Student: The target is a UPF0033 domain-containing protein from Actinomycetes: MSHVVDARGKRCPLPVIMLAKLAANQPPGTRIEVLADDPAAAVDIPAWCRMRGHTFVAAAGDAYTVELKG

The starting antibody Fv, numbered sequentially along each chain, is: VH: QVQLVQSGAEVKKPGASVKVSCKASGYTFTDALMNWVRQAPGQGLEWMGWIDPYYRYPNYAQKVQGRVTMTADTSTSTAYMDLRSLRSDDTAVYYCARELYYTPPDYDDVWGQGTTVTVSS VL: DIVMTQTPLSLSVTPGQPASISCKSSQSLRLSEGNTLLYWYLQKPGQPPQLLIYKASNRASGVPDRFSGSGSGTDFTLKISRVEAEDVGIYYCMQDVGLTRTFGQGTKVEIK

Modelled complex:
């Protein structure tokens, strides 16, 4: 089961903040897809995953997939 | 035990500014958003915005956009809400409220005790 | 802005009787299965608000089981199966979708 955060049109740091707000209420192992067109997201989302212990799964175009630790 | 302790009551004149503090303890300050909510006498709750203490990035309700500044001091674990150009309808109790931002062990919501701001001529 | 509308705005209830409060949102609060970002708060006289229900139907820690939340999408209900004197106060629904929060107008519950 996946969740989607649509942060297109948002600039740094909003895509990561939106991702973090959704993630805070999810069980371990949840996959979240973030849609972001700010180039900073390519750096910020993997960095957020490392900082919080989550897994950065993939990036494809504007879509970034993360998996919450568990 | 998570606590949010706010600064004391303020009496202000129209046109002045007020800065309310909210000191956090019992959790990692940068792991949660800090919301500000006010309540005019006899009225409901009105969300004013939040500050992300990690990114030092605020987000304001449209109604107060332009008159409010929300900041966070991570060295003292204290959030601040500064409301300028006060009007009599800004008279309210102002609350800070933690919003869990990162995956928490428990789902728990914490509010400060409230700060009464009275704006009168 | 997502508008939250509560009904009724006031309730006067005989102790031990049920109470029901409705909350409607101007757009869906459901992000995914199990993630409907609708919250219920109780503000007792002279106190800050306290969380009762999170994600539409989950009781917060320490909340008695006479409180229950239900609903999905845009229509939500808070029920108190047997109102007690300590339940007096103002009940608020709140949405937390995206970057903002919006409260309903509040429902004052009194004992008659």
């Amino acid at each position: 089961m996946s969740h989607v955060v649509d942060a297109r049109g948002k600039r740094c740091p909003l895509p990561v903040i939106m991702l973090a707000k959704l993630a805070a209420n999810q069980p371990p192992g949840t996959r979240i897809e973030v849609l972001a067109d700010d180039p900073a997201a390519a750096v910020d989302i993997p960095a957020w995953c490392r900082m919080r212990g989550h897994t950065f799964v993939a990036a494809a175009g504007d879509a970034y997939t993360v998996e919450l630790k568990g | 035990q998570v606590q949010l302790v706010q600064s004391g009551a303020e009496v202000k004149k129209p046109g002045a500014s007020v800065k309310v503090s909210c000191k956090a303890s019992g959790y990692t300050f940068t792991d949660a958003l800090m919301n500000w909510v006010r309540q005019a006498p006899g009225q409901g709750l009105e969300w004013m915005g939040w500050i992300d203490p990690y990114y030092r990035y605020p987000n304001y309700a449209q109604k107060v956009q332009g008159r409010v500044t929300m900041t966070a001091d991570t060295s003292t674990s204290t959030a601040y809400m500064d409301l300028r150009s006060l009007r009599s309808d800004d008279t309210a109790v102002y609350y800070c409220a933690r919003e869990l931002y990162y995956t928490p062990p428990d789902y728990d919501d914490v509010w400060g005790q409230g700060t009464t701001v009275t704006v009168s001529s | 802005d997502i508008v939250m509308t509560q009904t009724p705005l006031s309730l006067s209830v005989t102790p031990g009787q049920p109470a029901s409060i409705s909350c409607k949102s101007s757009q869906s609060l459901r992000l995914s299965e199990g993630n409907t970002l609708l919250y219920w708060y109780l503000q007792k006289p002279g106190q800050p608000p306290q969380l009762l229900i999170y994600k539409a139907s989950n009781r917060a820690s320490g909340v008695p089981d006479r409180f229950s939340g239900s609903g999905s999408g845009t229509d939500f209900t808070l029920k108190i199966s047997r109102v007690e004197a300590e339940d007096v106060g103002i009940y608020y629904c709140m949405q937390d979708v995206g970057l903002t929060r919006t409260f309903g107008q509040g429902t004052k519950v009194e004992i008659k």

Tutor: All structures and outcomes here are computed predictions, untested by experiment.

Student: I'd welcome your opinion on whether the first step, VH T103F, pushes affinity up or down.

Tutor: Neither direction, the predictions suggest. In CDR-H3, Thr103 only grazes target Ala24, while Phe rests against Ala24 and Asn25, and VH Tyr101 gains a backbone hydrogen bond to Ala24. The added contact brings no clear benefit, so the starting design remains the template, the best so far, on which edits are made.

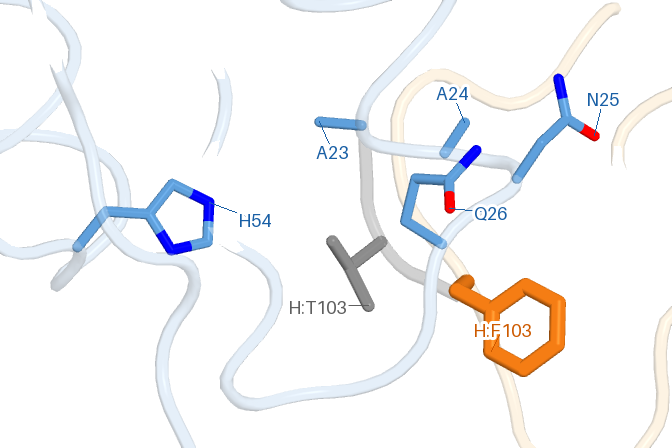
VH T103F near target Ala24 and Asn25, with the old side chain gray, the new one orange and target residues blue. Dashes in these pictures mark polar contacts in a single prediction; the discussion ignores those that don't recur across predictions.

Student: Is the variant with VH Y55P and VH Y107I worth pursuing for binding?

Tutor: No, it is predicted to bind far worse. Tyr55 in CDR-H2 covers target Pro13, Val16 and Ile17, whereas Tyr107 in CDR-H3 has no lasting contact. The variant cannot be placed reliably. Losing that hydrophobic cover is a plausible cause, though this step doesn't separate the edits.

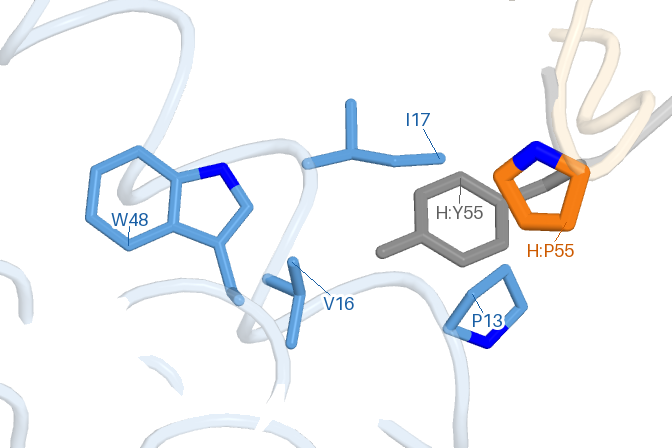
VH Y55P laid onto the template's pose, near target Pro13, Val16 and Ile17.

Student: Does the VL G98S variant retain less affinity than the template?

Tutor: No, its predicted affinity is about the same. Gly and Ser at this CDR-L3 position both just brush target Lys21, so the small side chain seems tolerated without adding anything. Gly stays.

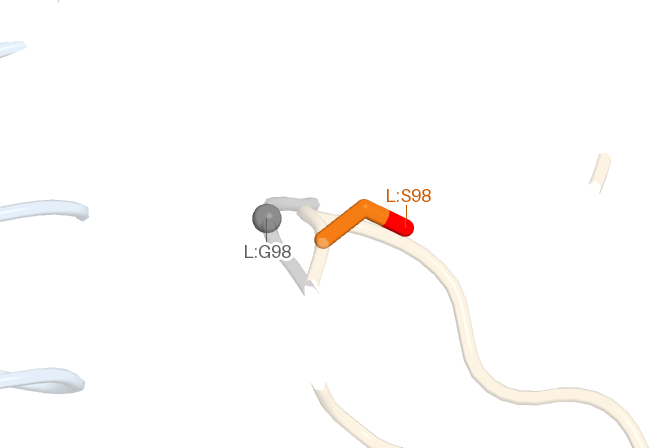
VL G98S, with no target residue close enough to draw.

Student: Is VH Y55Q together with VH Y57R harmful or helpful?

Tutor: Very harmful, as modelled. These CDR-H2 tyrosines share target Pro13 and Ile17, with Tyr55 also reaching Val16 and Tyr57 reaching Leu14. No dependable binding arrangement emerges for the variant. Polar Gln and charged Arg probably suit this nonpolar patch poorly.

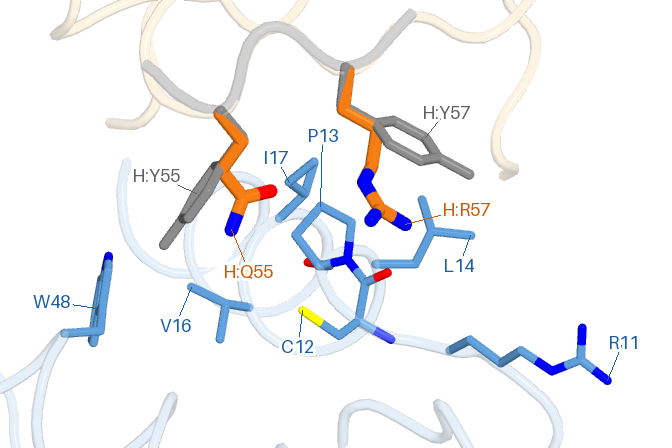
VH Y55Q and Y57R laid onto the template's pose, near target Pro13, Leu14, Val16 and Ile17.

Student: How would you tag VL N35I: better, worse or tie?

Tutor: Better, by prediction. This CDR-L1 position trades a hydrogen bond to target Gln26 for packing against target Asn25, and VL Leu31 gains contact with target Leu22. Nonpolar packing may be worth more here than a hydrogen bond that water can also supply. Ile35 joins the template.

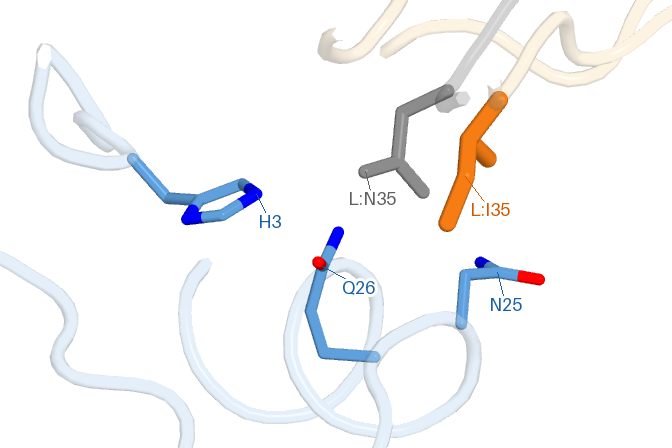
VL N35I beside target His3, Asn25 and Gln26.

Student: Does VH W50L push affinity up or down?

Tutor: Sharply down, in the prediction. Trp50 in CDR-H2 lies against target Ile17, and with Leu the binder's placement becomes uncertain. Leu is hydrophobic too, so the broad indole ring probably matters.

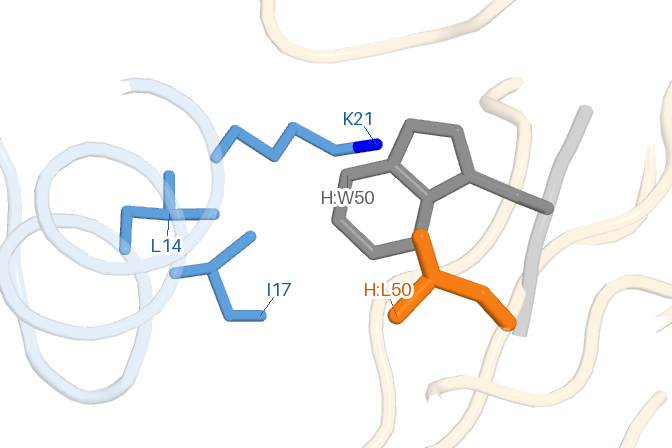
VH W50L near target Leu14, Ile17 and Lys21.

Student: Is VH Y55A worth pursuing?

Tutor: No, expect far weaker binding. Ala removes the ring lying across target Pro13, Val16 and Ile17, and no trustworthy pose results. This edit stands alone, so it points to Tyr55 itself as important.

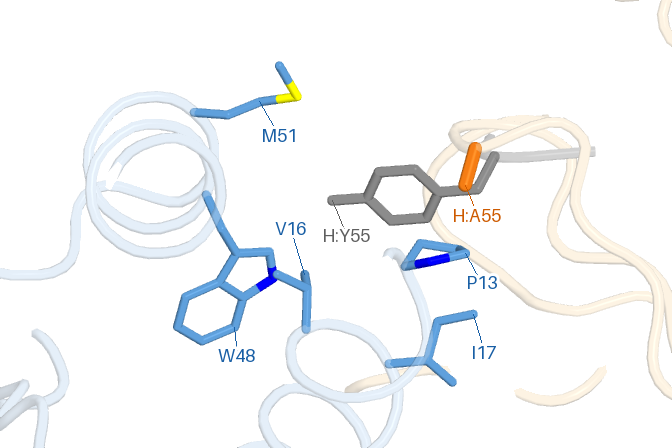
VH Y55A near target Pro13, Val16 and Ile17.

Student: Does VL D96Y retain less affinity than the template?

Tutor: Yes, much less, as computed. Asp96 in CDR-L3 forms a salt bridge with target Lys21. Tyr removes the charge and adds bulk, either of which could explain why the variant has no convincing fit.

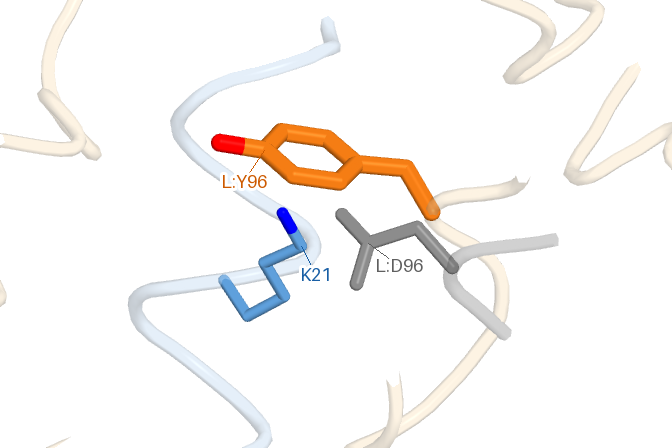
VL D96Y beside target Lys21.

Student: Is VH Y101L harmful or helpful?

Tutor: Helpful, with a large predicted gain. In the template, Tyr101 of CDR-H3 contacts target Ala20; Leu contacts both Ala20 and Lys21. The smaller side chain may fit better against the helix and the lysine's hydrocarbon stem. Tyr also reaches Lys21 in the starting design, though, so that contact alone is an incomplete explanation. Leu101 is carried forward.

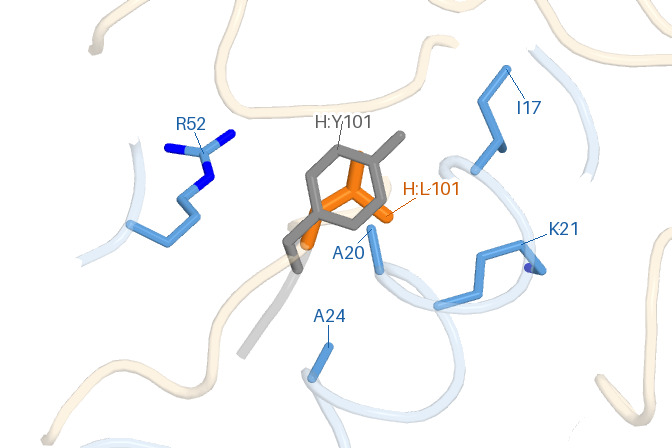
VH Y101L near target Ala20, Lys21 and Ala24.

Student: Better, worse or tie for VL K55N?

Tutor: Worse, as modelled. Lys55 in CDR-L2 hydrogen-bonds to and leans on target Asn25, while Asn, perhaps too short, keeps no stable contact. The binder shifts: VL Ile35 gains target His3 and Leu22, but VL Leu37 leaves Asn25, and VL Arg101 approaches the similarly charged target Lys21.

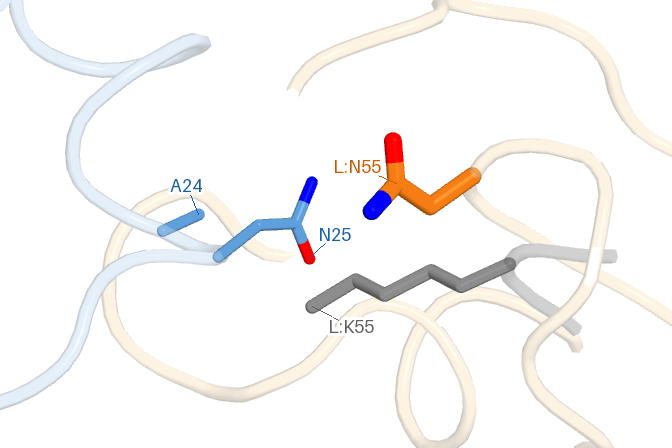
VL K55N near target Ala24 and Asn25.

Student: Which way do you think VL L99F moves affinity?

Tutor: Down, the predictions say. Leu99 in CDR-L3 sits against target Leu14 and Met18. Phe keeps Met18 but exchanges Leu14 for Lys21, suggesting that branched Leu matches this hydrophobic spot better than a flat ring.

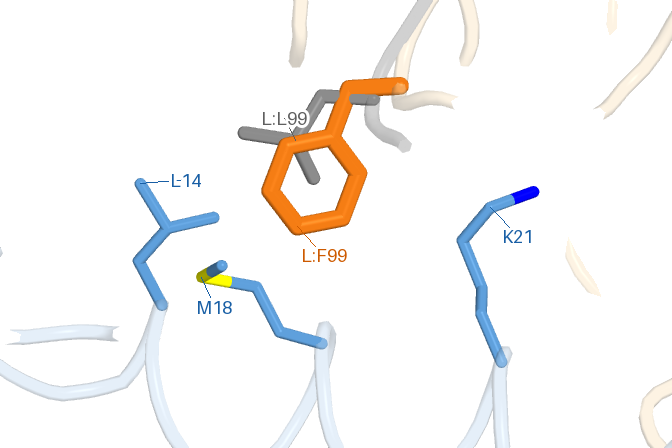
VL L99F near target Leu14, Met18 and Lys21.

Student: Is VH T103P with VL E33P worth pursuing?

Tutor: Yes, it is expected to bind better. VH Thr103 gives up a hydrogen bond to the backbone of target Ala24, and neither proline holds a steady contact, nor does the old Glu33 in CDR-L1. Instead, VH Tyr102 now hydrogen-bonds to target Trp48 and meets Arg52, while VH Pro104 settles on Ala24. Proline restricts the backbone and may shape the loops favorably, but neither edit can be credited alone. Both enter the template.

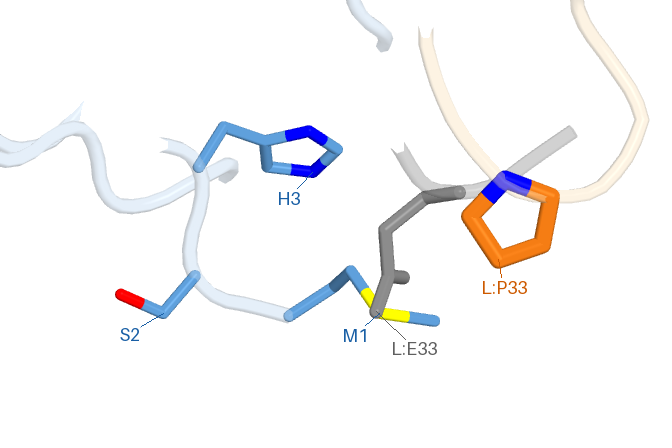
VL E33P near target Met1, Ser2 and His3.

Student: Does VL P33G retain less affinity than this template?

Tutor: Yes, it is predicted to retain less. Gly skims target His3, where Pro has no regular contact, but VL Leu31 loses target Asn25, VL Ser32 its hydrogen bond to target Gln26, and VH Pro104 target Ala24. Pro33 may help by holding its neighbors in place.

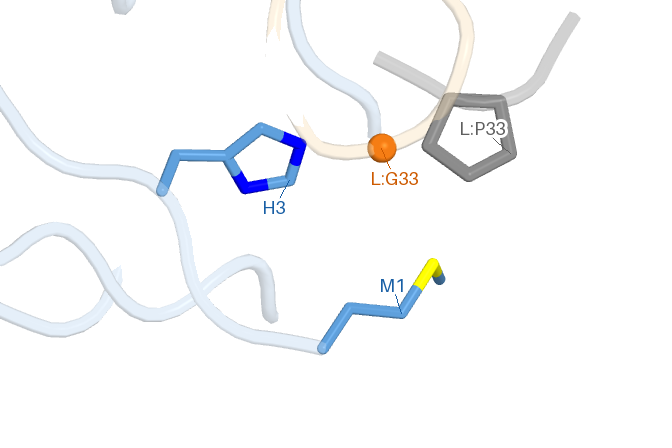
VL P33G near target Met1 and His3.

Student: Is VH Y57L harmful or helpful?

Tutor: Very harmful to predicted binding. Leu keeps target Pro13 and Leu14 but misses Ile17, apparently lacking the ring's reach. Farther away, VH Pro104, VL Leu31 and VL Ile35 lose their packing against target Ala24, Asn25 and Gln26, respectively.

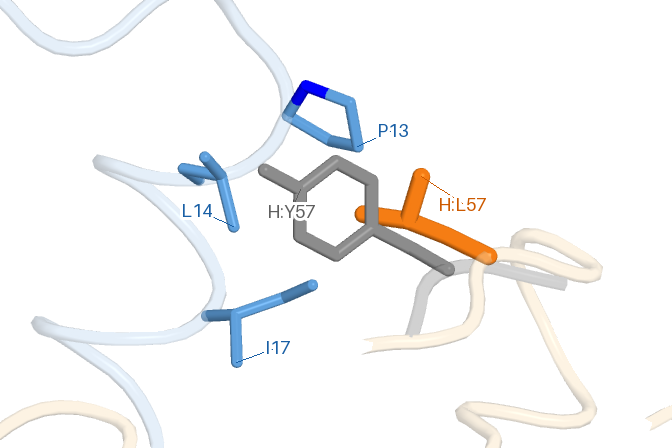
VH Y57L near target Pro13, Leu14 and Ile17.

Student: Tag VL L31N as better, worse or tie.

Tutor: Worse, by computation. Leu31 in CDR-L1 nestles against target Leu22 and Asn25, whereas Asn only brushes Leu22 and Gln26. VL Ser32 and Ile35 lose their hold on Gln26, and VH Pro104 leaves target Ala24. VL Pro33 picks up Leu22 and Gln26, but this seemingly cannot make up for a polar residue facing the target's leucine.

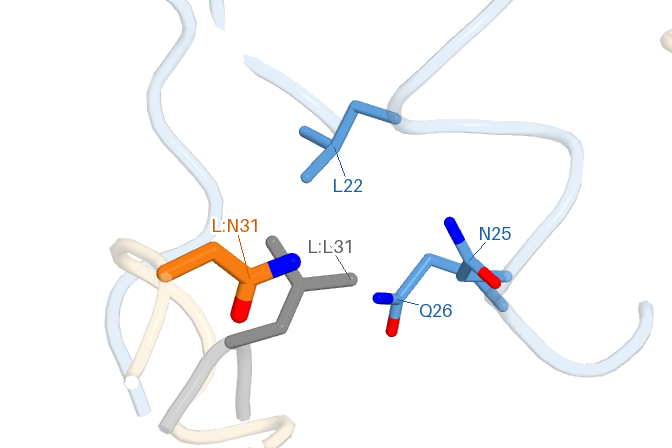
VL L31N near target Leu22, Asn25 and Gln26.

Student: Do VH Y54M and VH E99M together push affinity up or down?

Tutor: Far down, as modelled. Position 54 in CDR-H2 touches target Met51 either way, but position 99 in CDR-H3 loses its salt bridge to target Lys21. VL Asp96 gains a backbone hydrogen bond to Lys21, yet VH Leu33 loses that lysine, VH Tyr57 loses target Ile17, and VH Tyr102 its bond to target Trp48. The missing charge is the likelier cause, although the edits aren't separated.

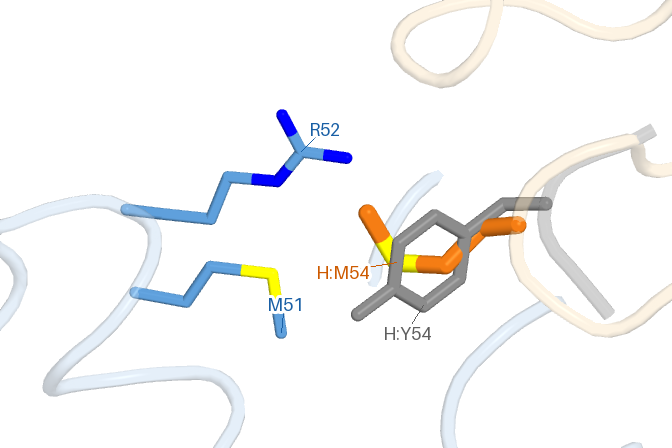
VH Y54M near target Met51 and Arg52.

Student: Is VH Y102N worth pursuing?

Tutor: No, its computed binding is weaker. Asn still contacts target Arg52 but lacks Tyr's hydrogen bond to target Trp48, probably because it is too short. Packing on target Ala24 also passes from VH Pro104 to VH Pro103.

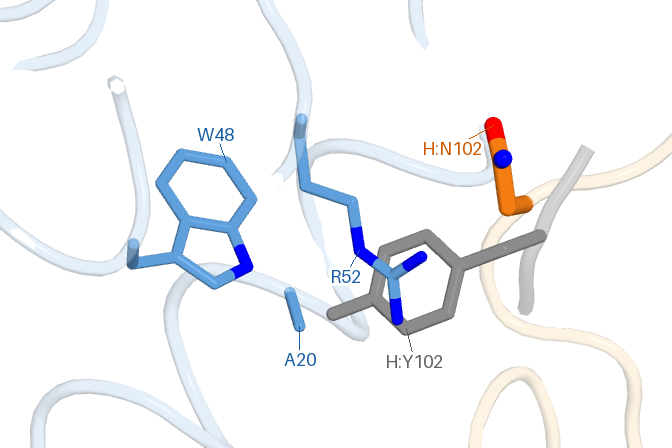
VH Y102N near target Ala20, Trp48 and Arg52.

Student: Does VL K55R retain less affinity than the template?

Tutor: Yes, less, by prediction. Lys55 hardly meets target Asn25 in this template, while Arg packs against it and hydrogen-bonds to both Asn25 and the backbone of target Ala24. Those gains don't explain the decline, though VH Pro104 losing Ala24 may contribute. Lys stays.

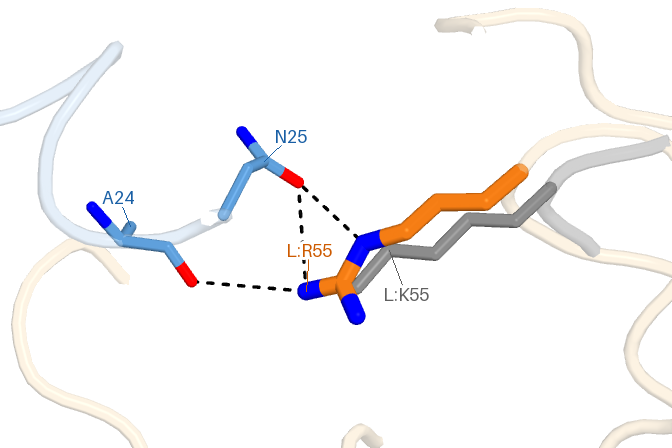
VL K55R near target Ala24 and Asn25.

Student: Which design is best overall?

Tutor: The template carrying VH Y101L and T103P with VL E33P and N35I. It has a confidently modelled interface and is predicted to bind far better than the start: VH: QVQLVQSGAEVKKPGASVKVSCKASGYTFTDALMNWVRQAPGQGLEWMGWIDPYYRYPNYAQKVQGRVTMTADTSTSTAYMDLRSLRSDDTAVYYCARELLYPPPDYDDVWGQGTTVTVSS VL: DIVMTQTPLSLSVTPGQPASISCKSSQSLRLSPGITLLYWYLQKPGQPPQLLIYKASNRASGVPDRFSGSGSGTDFTLKISRVEAEDVGIYYCMQDVGLTRTFGQGTKVEIK

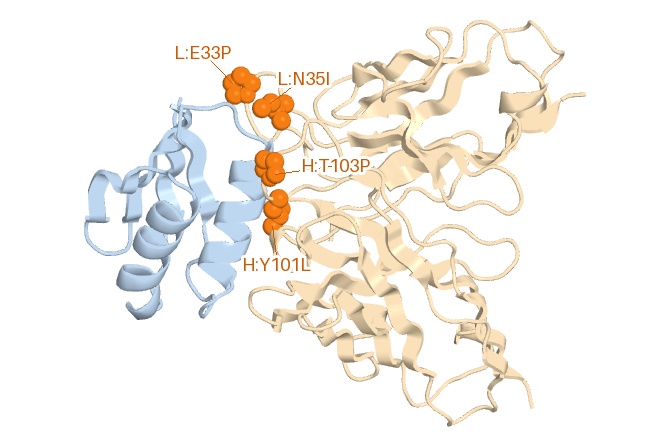
The final complex, with the target pale blue, the binder pale orange and side chains that differ from the start as orange spheres.

Student: What does this target want from a binder?

Tutor: The predictions favor large aromatics at VH 50, 55 and 57 over the hydrophobic patch of target Pro13, Leu14, Val16 and Ile17, with VL Leu99 against target Leu14 and Met18. Around target Lys21, they favor the acids VH Glu99 and VL Asp96, plus aliphatic VH Leu101. VH Tyr102 supplies the reach to target Trp48, and nonpolar VL Leu31 and Ile35 cover target Leu22, Asn25 and Gln26. Prolines at VL 33 and VH 103 are favored as a pair, perhaps for loop shape, and Lys is preferred to Asn or Arg at VL 55.

They argue against shrinking those aromatics, removing the acids, putting Phe at VL 99 or loosening CDR-L1 with Gly. Extra contacts at one position are no guarantee of improvement, especially when packing elsewhere is lost.